Interviewer: The target is the bacterial putative S-adenosylmethionine-dependent methyltransferase MSMEI_2290.

Target sequence: MANPYMLDTETRALESGGTSTGPAYLMAVRALNDYGKTGGLLVDVGCGKGKLWSHVSGMFSDYIGADVIRYDGYPDSLKFVKVDLDTGGVQLPSDHADTVASLETIEHLENPRSFVRELVRLAKPGGVVLVTTPNQQSVISLLCLHLRGHYRFFKEGPGHYPAHITALLELDLRRIAQECGLVDVKIYYSNLIQIPRTVRRLPGIFRGRLFSDNIAVIGRKPAPA

Starting minibinder sequence: HYSYAQLKAALQRQLRIVDAEADRLLAGTSSEERRKEIRDLGDELKQALRREYEEVVRRRAAQ

The predicted pose of the binder on its target:
């Protein structure tokens, strides 16, 4: 049985190889800026080749990538820790990071609640946890569901099933965040892909539950009383 | 299990959602360049929806 924390190589190639993952990274940057709590140590769980750092390095003073495997091309200048295949645990202490982020990873995992609990464990009291995943409530995904019986990003094929096994809706993300102890929970949606052959994207148009390809949940680990 | 009429009705509902959002955006936009960008993106989304619909119809006709 595949380890639930081992990320599909094909999914990692898609994330590292093209602008198709750009909206998720830009959404993450926007969420972090709007939430207003940056700085300090960022721990990136499901880090792949560490591409998130190239988008957020101006917002944090330090970075640790965590994954089941250290991929070829992971920058030598970036710190790395291994995720334990047997337990799914990140090999870092509790209450360690100012921000814990996991982008486009949770959909590969069998137990999303266990995963988010681990992210919360890693965050300092008062720290931030950010999770992104594909949005299954877009007009296209809902049409797929209605007519074909599957969500858009969970069809069979490269970059989808069997790499994608866990579909999470906005309500699921809110519930998981709250159950895992996060407070001040907010949801963000990605910008659409720019139209080919135009030089500009229109920020904020066709963005939201019905149009975006990606969704983020962000929240804060409360300080102990 | 859906009739072809039901498949088309499902498509039309999603197309109307895209059109409603495009109309909302256009109502707040006076720049002709930006209005064209809004219409082009709406058309691209609708084309993606039609491709999904056409694939369903194609698969059903091949059965």
């Amino acid at each position: 049985m595949a380890n639930p924390y081992m990320l599909d190589t094909e999914t990692r190639a898609l994330e590292s190889g093209g602008t198709s993952t750009g909206p998720a990274y830009l959404m993450a940057v926007r969420a972090l800026n709007d939430y207003g709590k940056t700085g300090g140590l960022l721990v990136d769980v499901g880090c792949g080749k560490g591409k998130l750092w190239s988008h957020v390095s101006g917002m944090f003073s330090d970075y640790i990538g965590a994954d089941v495997i250290r991929y070829d091309g992971y920058p030598d200048s970036l710190k790395f820790v291994k995720v334990d295949l047997d337990t799914g645990g990140v090999q870092l202490p509790s209450d360690h990071a100012d921000t814990v982020a996991s982008l486009e990873t949770i959909e590969h995992l069998e137990n999303p609640r266990s995963f988010v609990r681990e992210l919360v464990r890693l965050a300092k009291p008062g720290g931030v946890v950010l999770v992104t995943t594909p949005n299954q409530q877009s007009v296209i995904s809902l049409l797929c569901l209605h007519l074909r019986g599957h969500y858009r990003f969970f069809k069979e094929g490269p970059g989808h099933y069997p790499a994608h096994i866990t579909a999470l809706l906005e309500l699921d993300l809110r519930r998981i965040a709250q159950e895992c102890g996060l407070v001040d929970v907010k949801i963000y949606y990605s910008n659409l892909i720019q139209i080919p052959r135009t030089v500009r994207r229109l920020p904020g148009i066709f963005r939201g539950r019905l149009f975006s390809d990606n969704i983020a949940v962000i929240g804060r680990k409360p300080a102990p009383a | 299990h859906y009739s072809y009429a039901q498949l088309k009705a499902a498509l039309q509902r999603q197309l109307r959602i895209v059109d409603a959002e495009a109309d909302r955006l256009l109502a707040g936009t006076s720049s002709e360049e930006r209005r064209k960008e809004i219409r082009d993106l709406g058309d691209e989304l609708k084309q993606a929806l039609r491709r999904e619909y056409e694939e369903v119809v194609r698969r059903r006709a091949a059965q």

All structures and outcomes here are computed predictions, judged at the binding interface rather than measured.

What does L45->Y do in the binder's second helix?

Designer: It is predicted to be very harmful. Leucine rests against the target's L192 and F206. Tyrosine keeps L192 but trades F206 for V139, I140 and F211, while binder Q14 loses its hydrogen bond to the target's V139 backbone. The bulky ring probably disturbs the surrounding fit, so the starting design remains the running best.

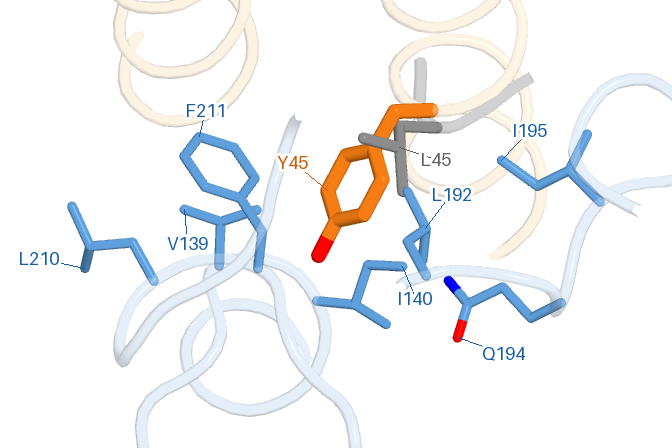
L45->Y, with the old side chain gray, the new one orange, and target residues including V139, I140, L192 and F211 blue. The close-ups each come from a single predicted structure, whose polar contacts are dashed; the text follows the consensus of the predictions, so the two can differ.

Interviewer: What about L7->M in the first helix, with R59->E in the second?

Designer: The pair is predicted to be helpful and enters the running best. Either residue at position 7 touches the target's L147. The clearer change is at 59, where arginine puts a positive charge beside the target's R148 and glutamate forms a salt bridge with it. Turning repulsion into attraction is a plausible explanation, though neither mutation is tested alone.

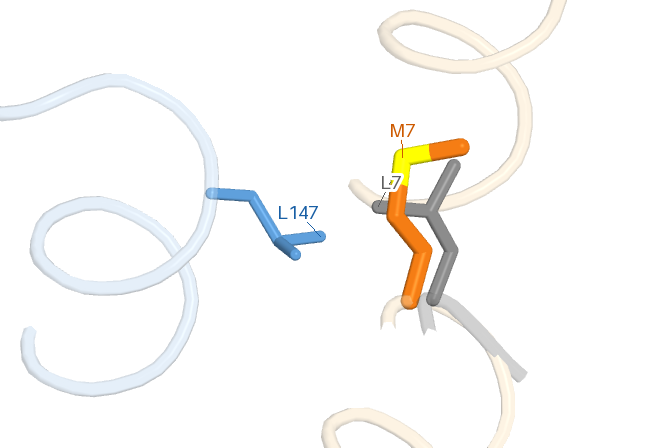
L7->M beside the target's L147.

Interviewer: And Q14->M, in the first helix?

Designer: That comes out as harmless, with no predicted gain. Methionine keeps glutamine's contacts with the target's V139 and L143 and adds L142, but binder L41 loses the target's L192. These changes may offset each other. Q14 stays.

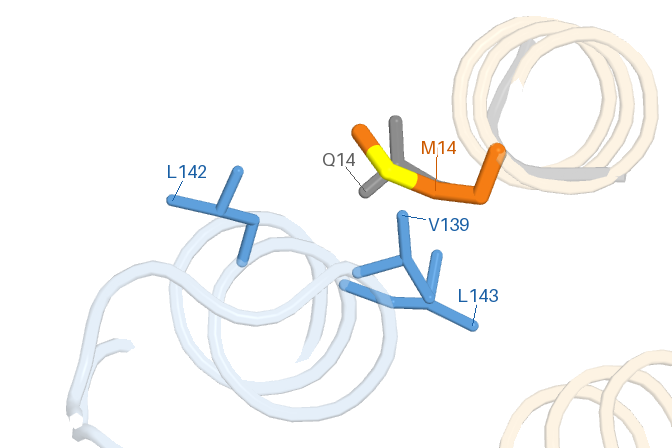
Q14->M with the target's V139, L142 and L143.

Interviewer: How do V18->A, E37->I and V56->L fare together?

Designer: They are predicted to be harmful and are dropped. Alanine at 18 only grazes the target's F206, which valine contacts properly. Position 37 still meets the target's L202, and 56 still meets L147 and R148. Lost packing in the first helix may be the cost, but the mutations cannot be separated.

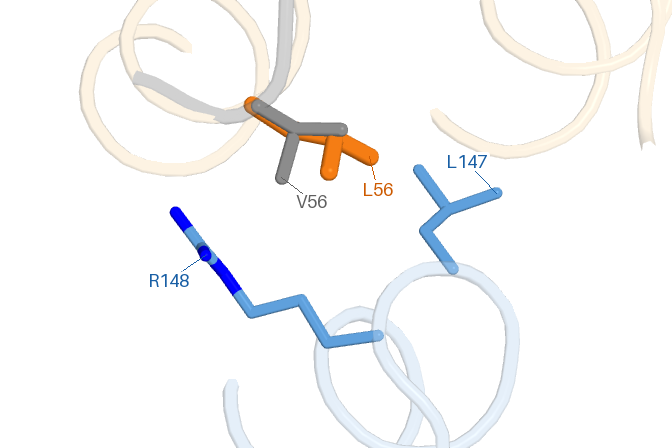
V56->L next to the target's L147 and R148.

Interviewer: What happens with Y2->I, in the binder's opening loop?

Designer: This mutation is predicted to be helpful, and it joins the running best. Tyrosine lies against the target's H146, whereas isoleucine reaches both H146 and L147. A branched hydrocarbon seems to suit this end of the target helix, even though binder L41 loses contact with the target's L192.

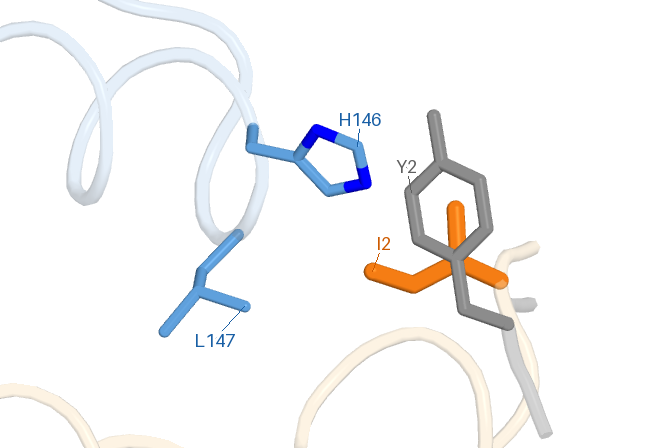
Y2->I alongside the target's H146 and L147.

Interviewer: Suppose L25->Y comes with E59->K?

Designer: The prediction is harmful, so neither is kept. In the first helix, leucine at 25 covers the target's I205 and F206, while tyrosine holds only I205. Lysine at 59 gives up the salt bridge to the target's R148 and finds no lasting partner. Either loss could matter.

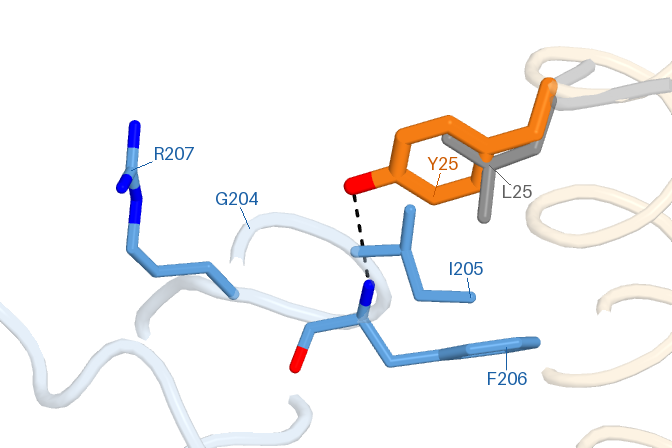
L25->Y near the target's G204, I205, F206 and R207.

Interviewer: What of the reversal I2->Y, together with L11->F?

Designer: That combination is predicted to be harmful and is set aside. Tyrosine here touches the target's H146 and L147 just as isoleucine does, and either residue at 11 merely brushes L143. Elsewhere, binder A10 loses the target's H146, while binder Q14 regains its hydrogen bond. The result agrees with the earlier preference for I2, but the contacts do not clearly explain it.

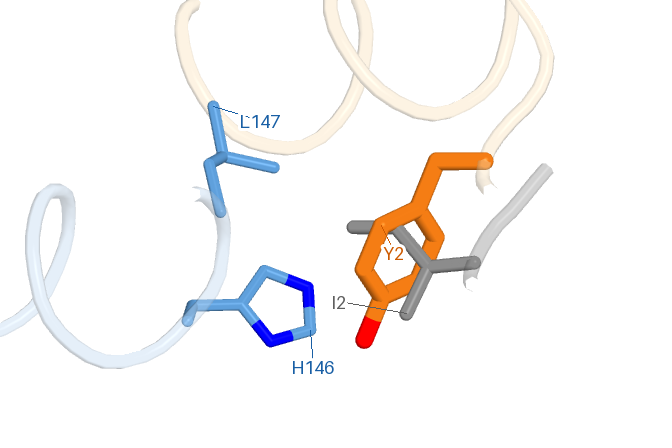
I2->Y with the target's H146 and L147.

Interviewer: How does E37->D, in the second helix, compare?

Designer: It is predicted to be harmless, leaving the running best unchanged. The shorter acid stays against the target's L202 and adds a salt bridge to R201. A new charge pair need not bring a gain, perhaps because both charges already interact well with water.

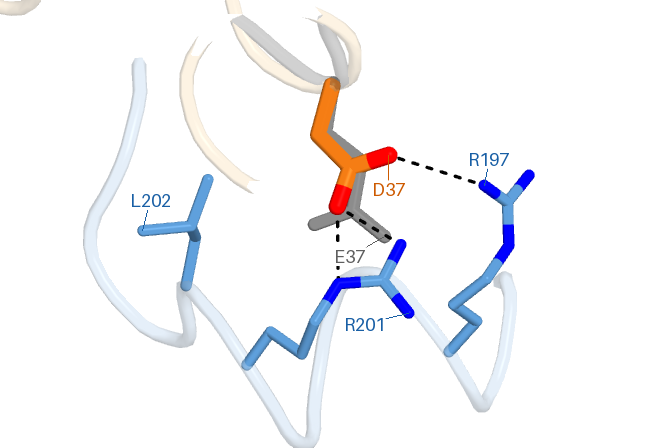
E37->D among the target's R197, R201 and L202.

Interviewer: And I2->K with I17->L?

Designer: Together they are predicted to be harmful, so both isoleucines stay. Lysine at 2 retains the target's H146 but loses the hydrophobic L147. Leucine at 17, in the first helix, keeps the target's V139 and exchanges F211 for L210. A salt bridge appears between binder E44 and target R200, apparently too little to make up for the altered packing.

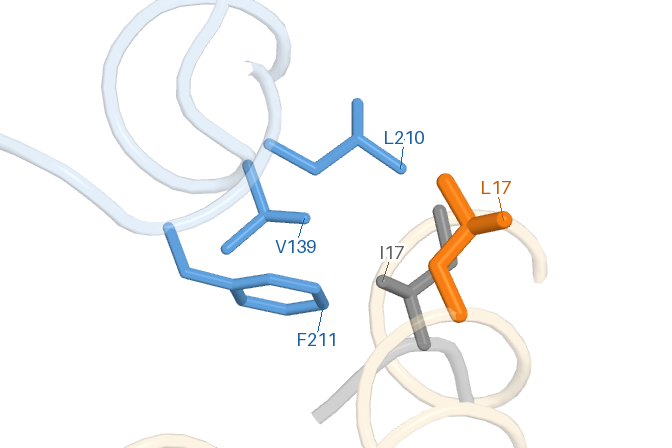
I17->L beside the target's V139, L210 and F211.

Interviewer: What comes of combining R13->L, Q14->M and E37->K?

Designer: This trial is predicted to be helpful, and all three pass into the running best. Position 13 goes from skimming the target's H146 to having no stable contact. Methionine at 14 again adds the target's L142, and position 37 moves from L202 to I205. Binder L11, A22 and L41 gain the target's L143, F206 and P203 respectively, although binder I17 and L45 lose some packing. Since Q14->M alone makes little difference in an earlier design, the credit belongs to the set.

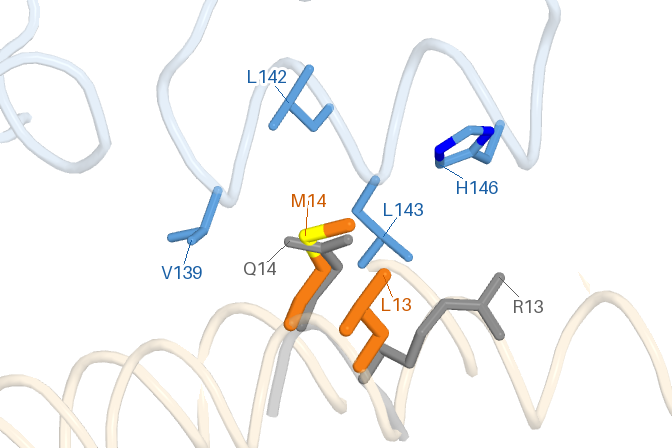
Q14->M and R13->L with the target's V139, L142, L143 and H146.

Interviewer: What does L41->D do in the second helix?

Designer: It is harmless in the prediction, though not adopted. Leucine contacts the target's P203, I205 and F206, while aspartate contacts L202 and F206. A charge beside such a greasy loop would usually be costly. New packing elsewhere may compensate, including binder I17 on target F211 and binder V18 on target F206.

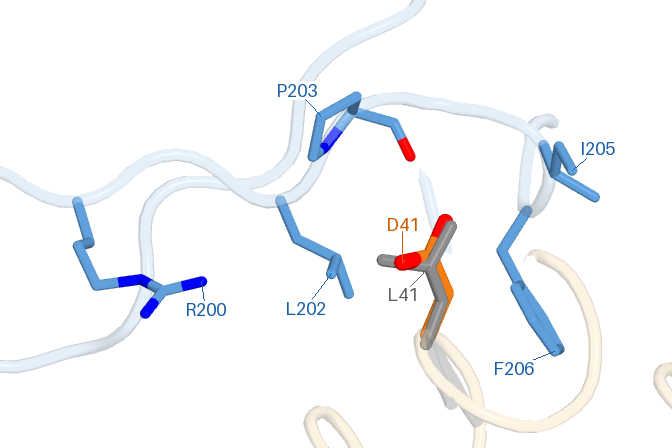
L41->D by the target's L202, P203, I205 and F206.

Interviewer: How about I38->K and E55->M, in that same helix?

Designer: They are predicted to be very harmful and are discarded. Isoleucine at 38 lightly touches the target's I205 and F206, and lysine makes no sustained contact. Methionine at 55 replaces a salt bridge to the target's R197 with a glancing contact on R148. The binder also shifts, and its A10, L11 and E21 lose contacts, so the damage seems to spread to the other helix.

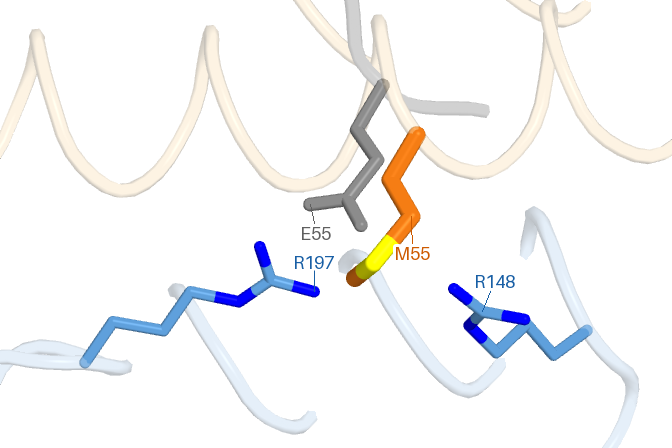
E55->M with the target's R148 and R197.

Interviewer: What is the outcome for E44->I, L49->M and E59->W?

Designer: Severely harmful, by the prediction, and none is retained. Isoleucine at 44 gains the target's I195 but forfeits the salt bridge to R200. Tryptophan at 59 loses the bridge to R148, and methionine at 49 loses the target's I140. Binder E52 and E55 now pair with R148, yet that apparently cannot cover the combined losses.

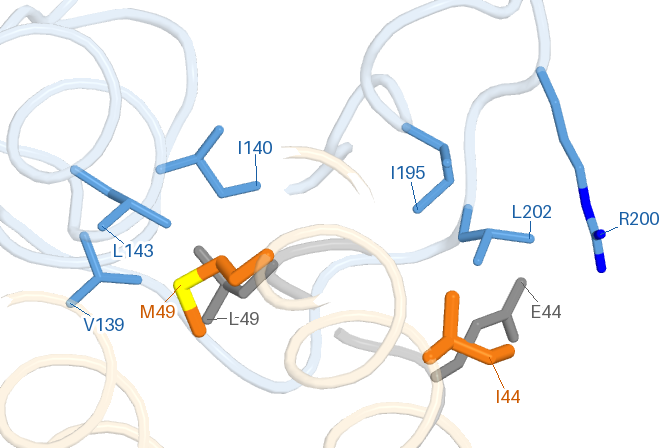
L49->M and E44->I with the target's V139, I140, L143, I195, R200 and L202.

Interviewer: And E21->Y alone, in the first helix?

Designer: It is predicted to be harmful, so glutamate stays. Both side chains lie against the target's F206 and F211, and tyrosine even adds a hydrogen bond to the backbone of R207. Binder I17 does lose the target's L210, but the contacts offer no clear explanation.

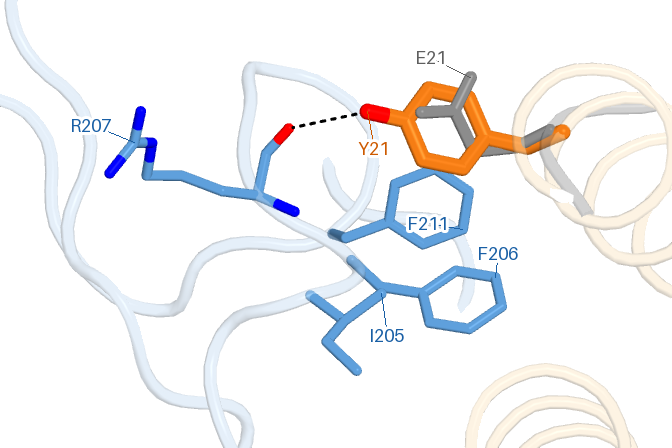
E21->Y near the target's I205, F206, R207 and F211.

Interviewer: Where do H1->Q, M7->L and L41->A leave the design?

Designer: About level: they are predicted to be harmless, and the running best stands. Neither residue at position 1 engages the target steadily, and leucine at 7 keeps the target's L147. Alanine at 41 retains F206 while giving up P203 and I205. Together with the aspartate trial, this suggests that position 41 is tolerant despite looking well packed.

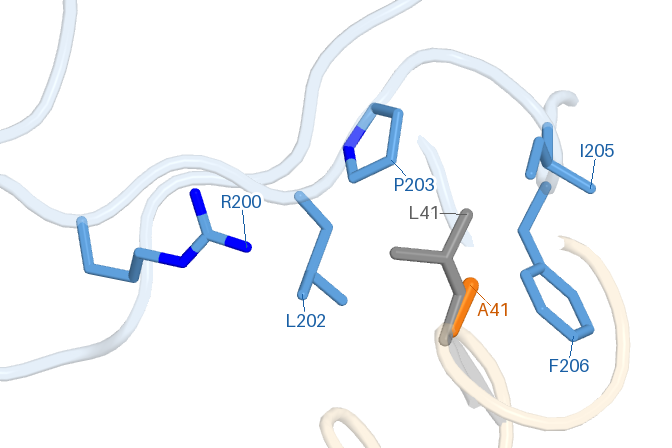
L41->A beside the target's P203, I205 and F206.

Interviewer: What about I38->E, L45->V and Y53->M, all in the second helix?

Designer: The set is predicted to be highly harmful and goes no further. Leucine at 45 sits against the target's I140, L202 and F211, whereas valine scarcely reaches V139 and F211. Glutamate at 38 makes fuller contact with the target's I205 and F206, and position 53 keeps L147. Valine may underfill its space, or the new charge may sit poorly among hydrophobic residues.

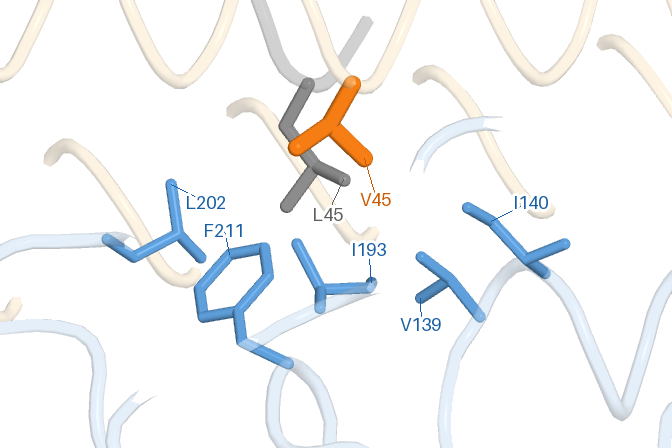
L45->V among the target's V139, I140, L202 and F211.

Interviewer: How does I17->W fare?

Designer: The prediction marks it as harmful, and isoleucine remains. Tryptophan touches the same target residues, V139 and L210, so its bulk brings no new partner. Binder L41, L45 and E52 lose packing on the target's P203, L202 and P196 respectively. The large ring may nudge the second helix off that loop, despite new salt bridges to target R148.

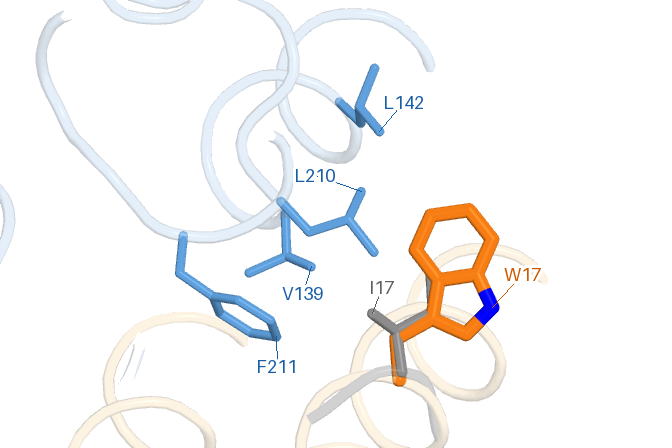
I17->W with the target's V139, L142, L210 and F211.

Interviewer: And L49->Q, in the second helix?

Designer: That is predicted to be very harmful and is rejected. Leucine nestles against the target's V139, I140 and L143. With glutamine, the binder cannot be placed reliably, so its new contacts are unknown. A polar amide is probably a poor match for this hydrophobic patch.

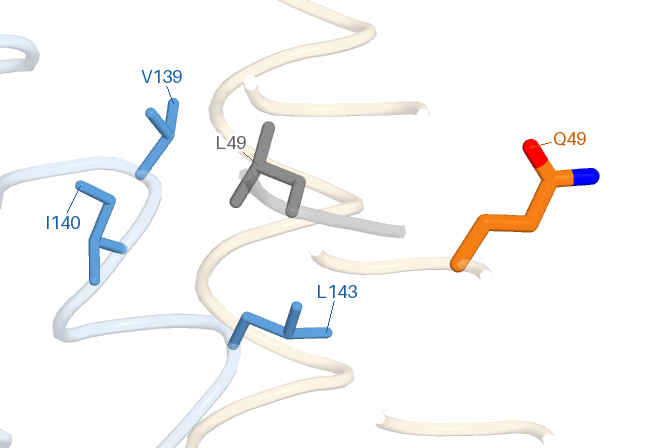
L49->Q, overlaid on the earlier design's pose, with the target's V139, I140 and L143.

Interviewer: Which design is best overall?

Designer: The one carrying Y2->I, L7->M, R13->L, Q14->M, E37->K and R59->E. It is predicted to be far better than the start, with a confidently modelled interface.

Final sequence: HISYAQMKAALQLMLRIVDAEADRLLAGTSSEERRKKIRDLGDELKQALRREYEEVVRERAAQ

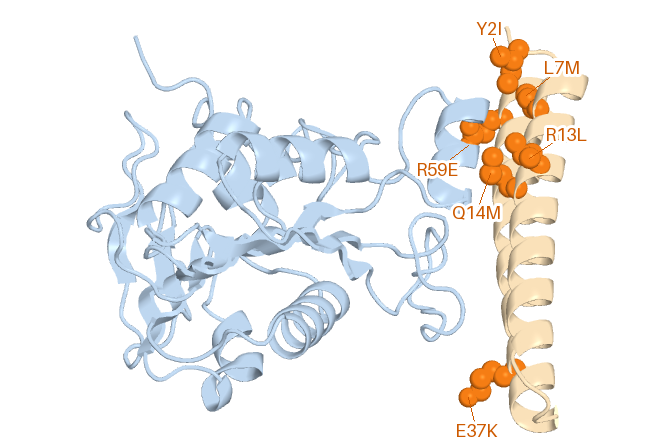
The whole final complex, with the target pale blue, the binder pale orange and side chains that differ from the start as orange spheres.

Interviewer: What does this target want from a binder?

Designer: The predictions favor hydrophobic side chains of moderate size against the target's helix from V139 to L147 and its loop residues from L202 to F211. Binder L45 and L49 appear central, supported by M14, I17 and L25, with I2 and M7 covering the target's L147. Binder position 21 prefers glutamate to tyrosine, while 41 accepts smaller or acidic residues.

Around that core, the predictions favor acids facing the target's arginines: binder E59 with R148, E44 with R200, and E52 and E55 with R197. The evidence for those pairs comes from combined mutations, so their separate worth is uncertain.

They disfavor removing those salt bridges, putting large aromatic rings at binder positions 17, 21 or 45, and placing a polar side chain such as glutamine at 49. Preserving the fit of the hydrophobic core appears to matter more than adding a contact.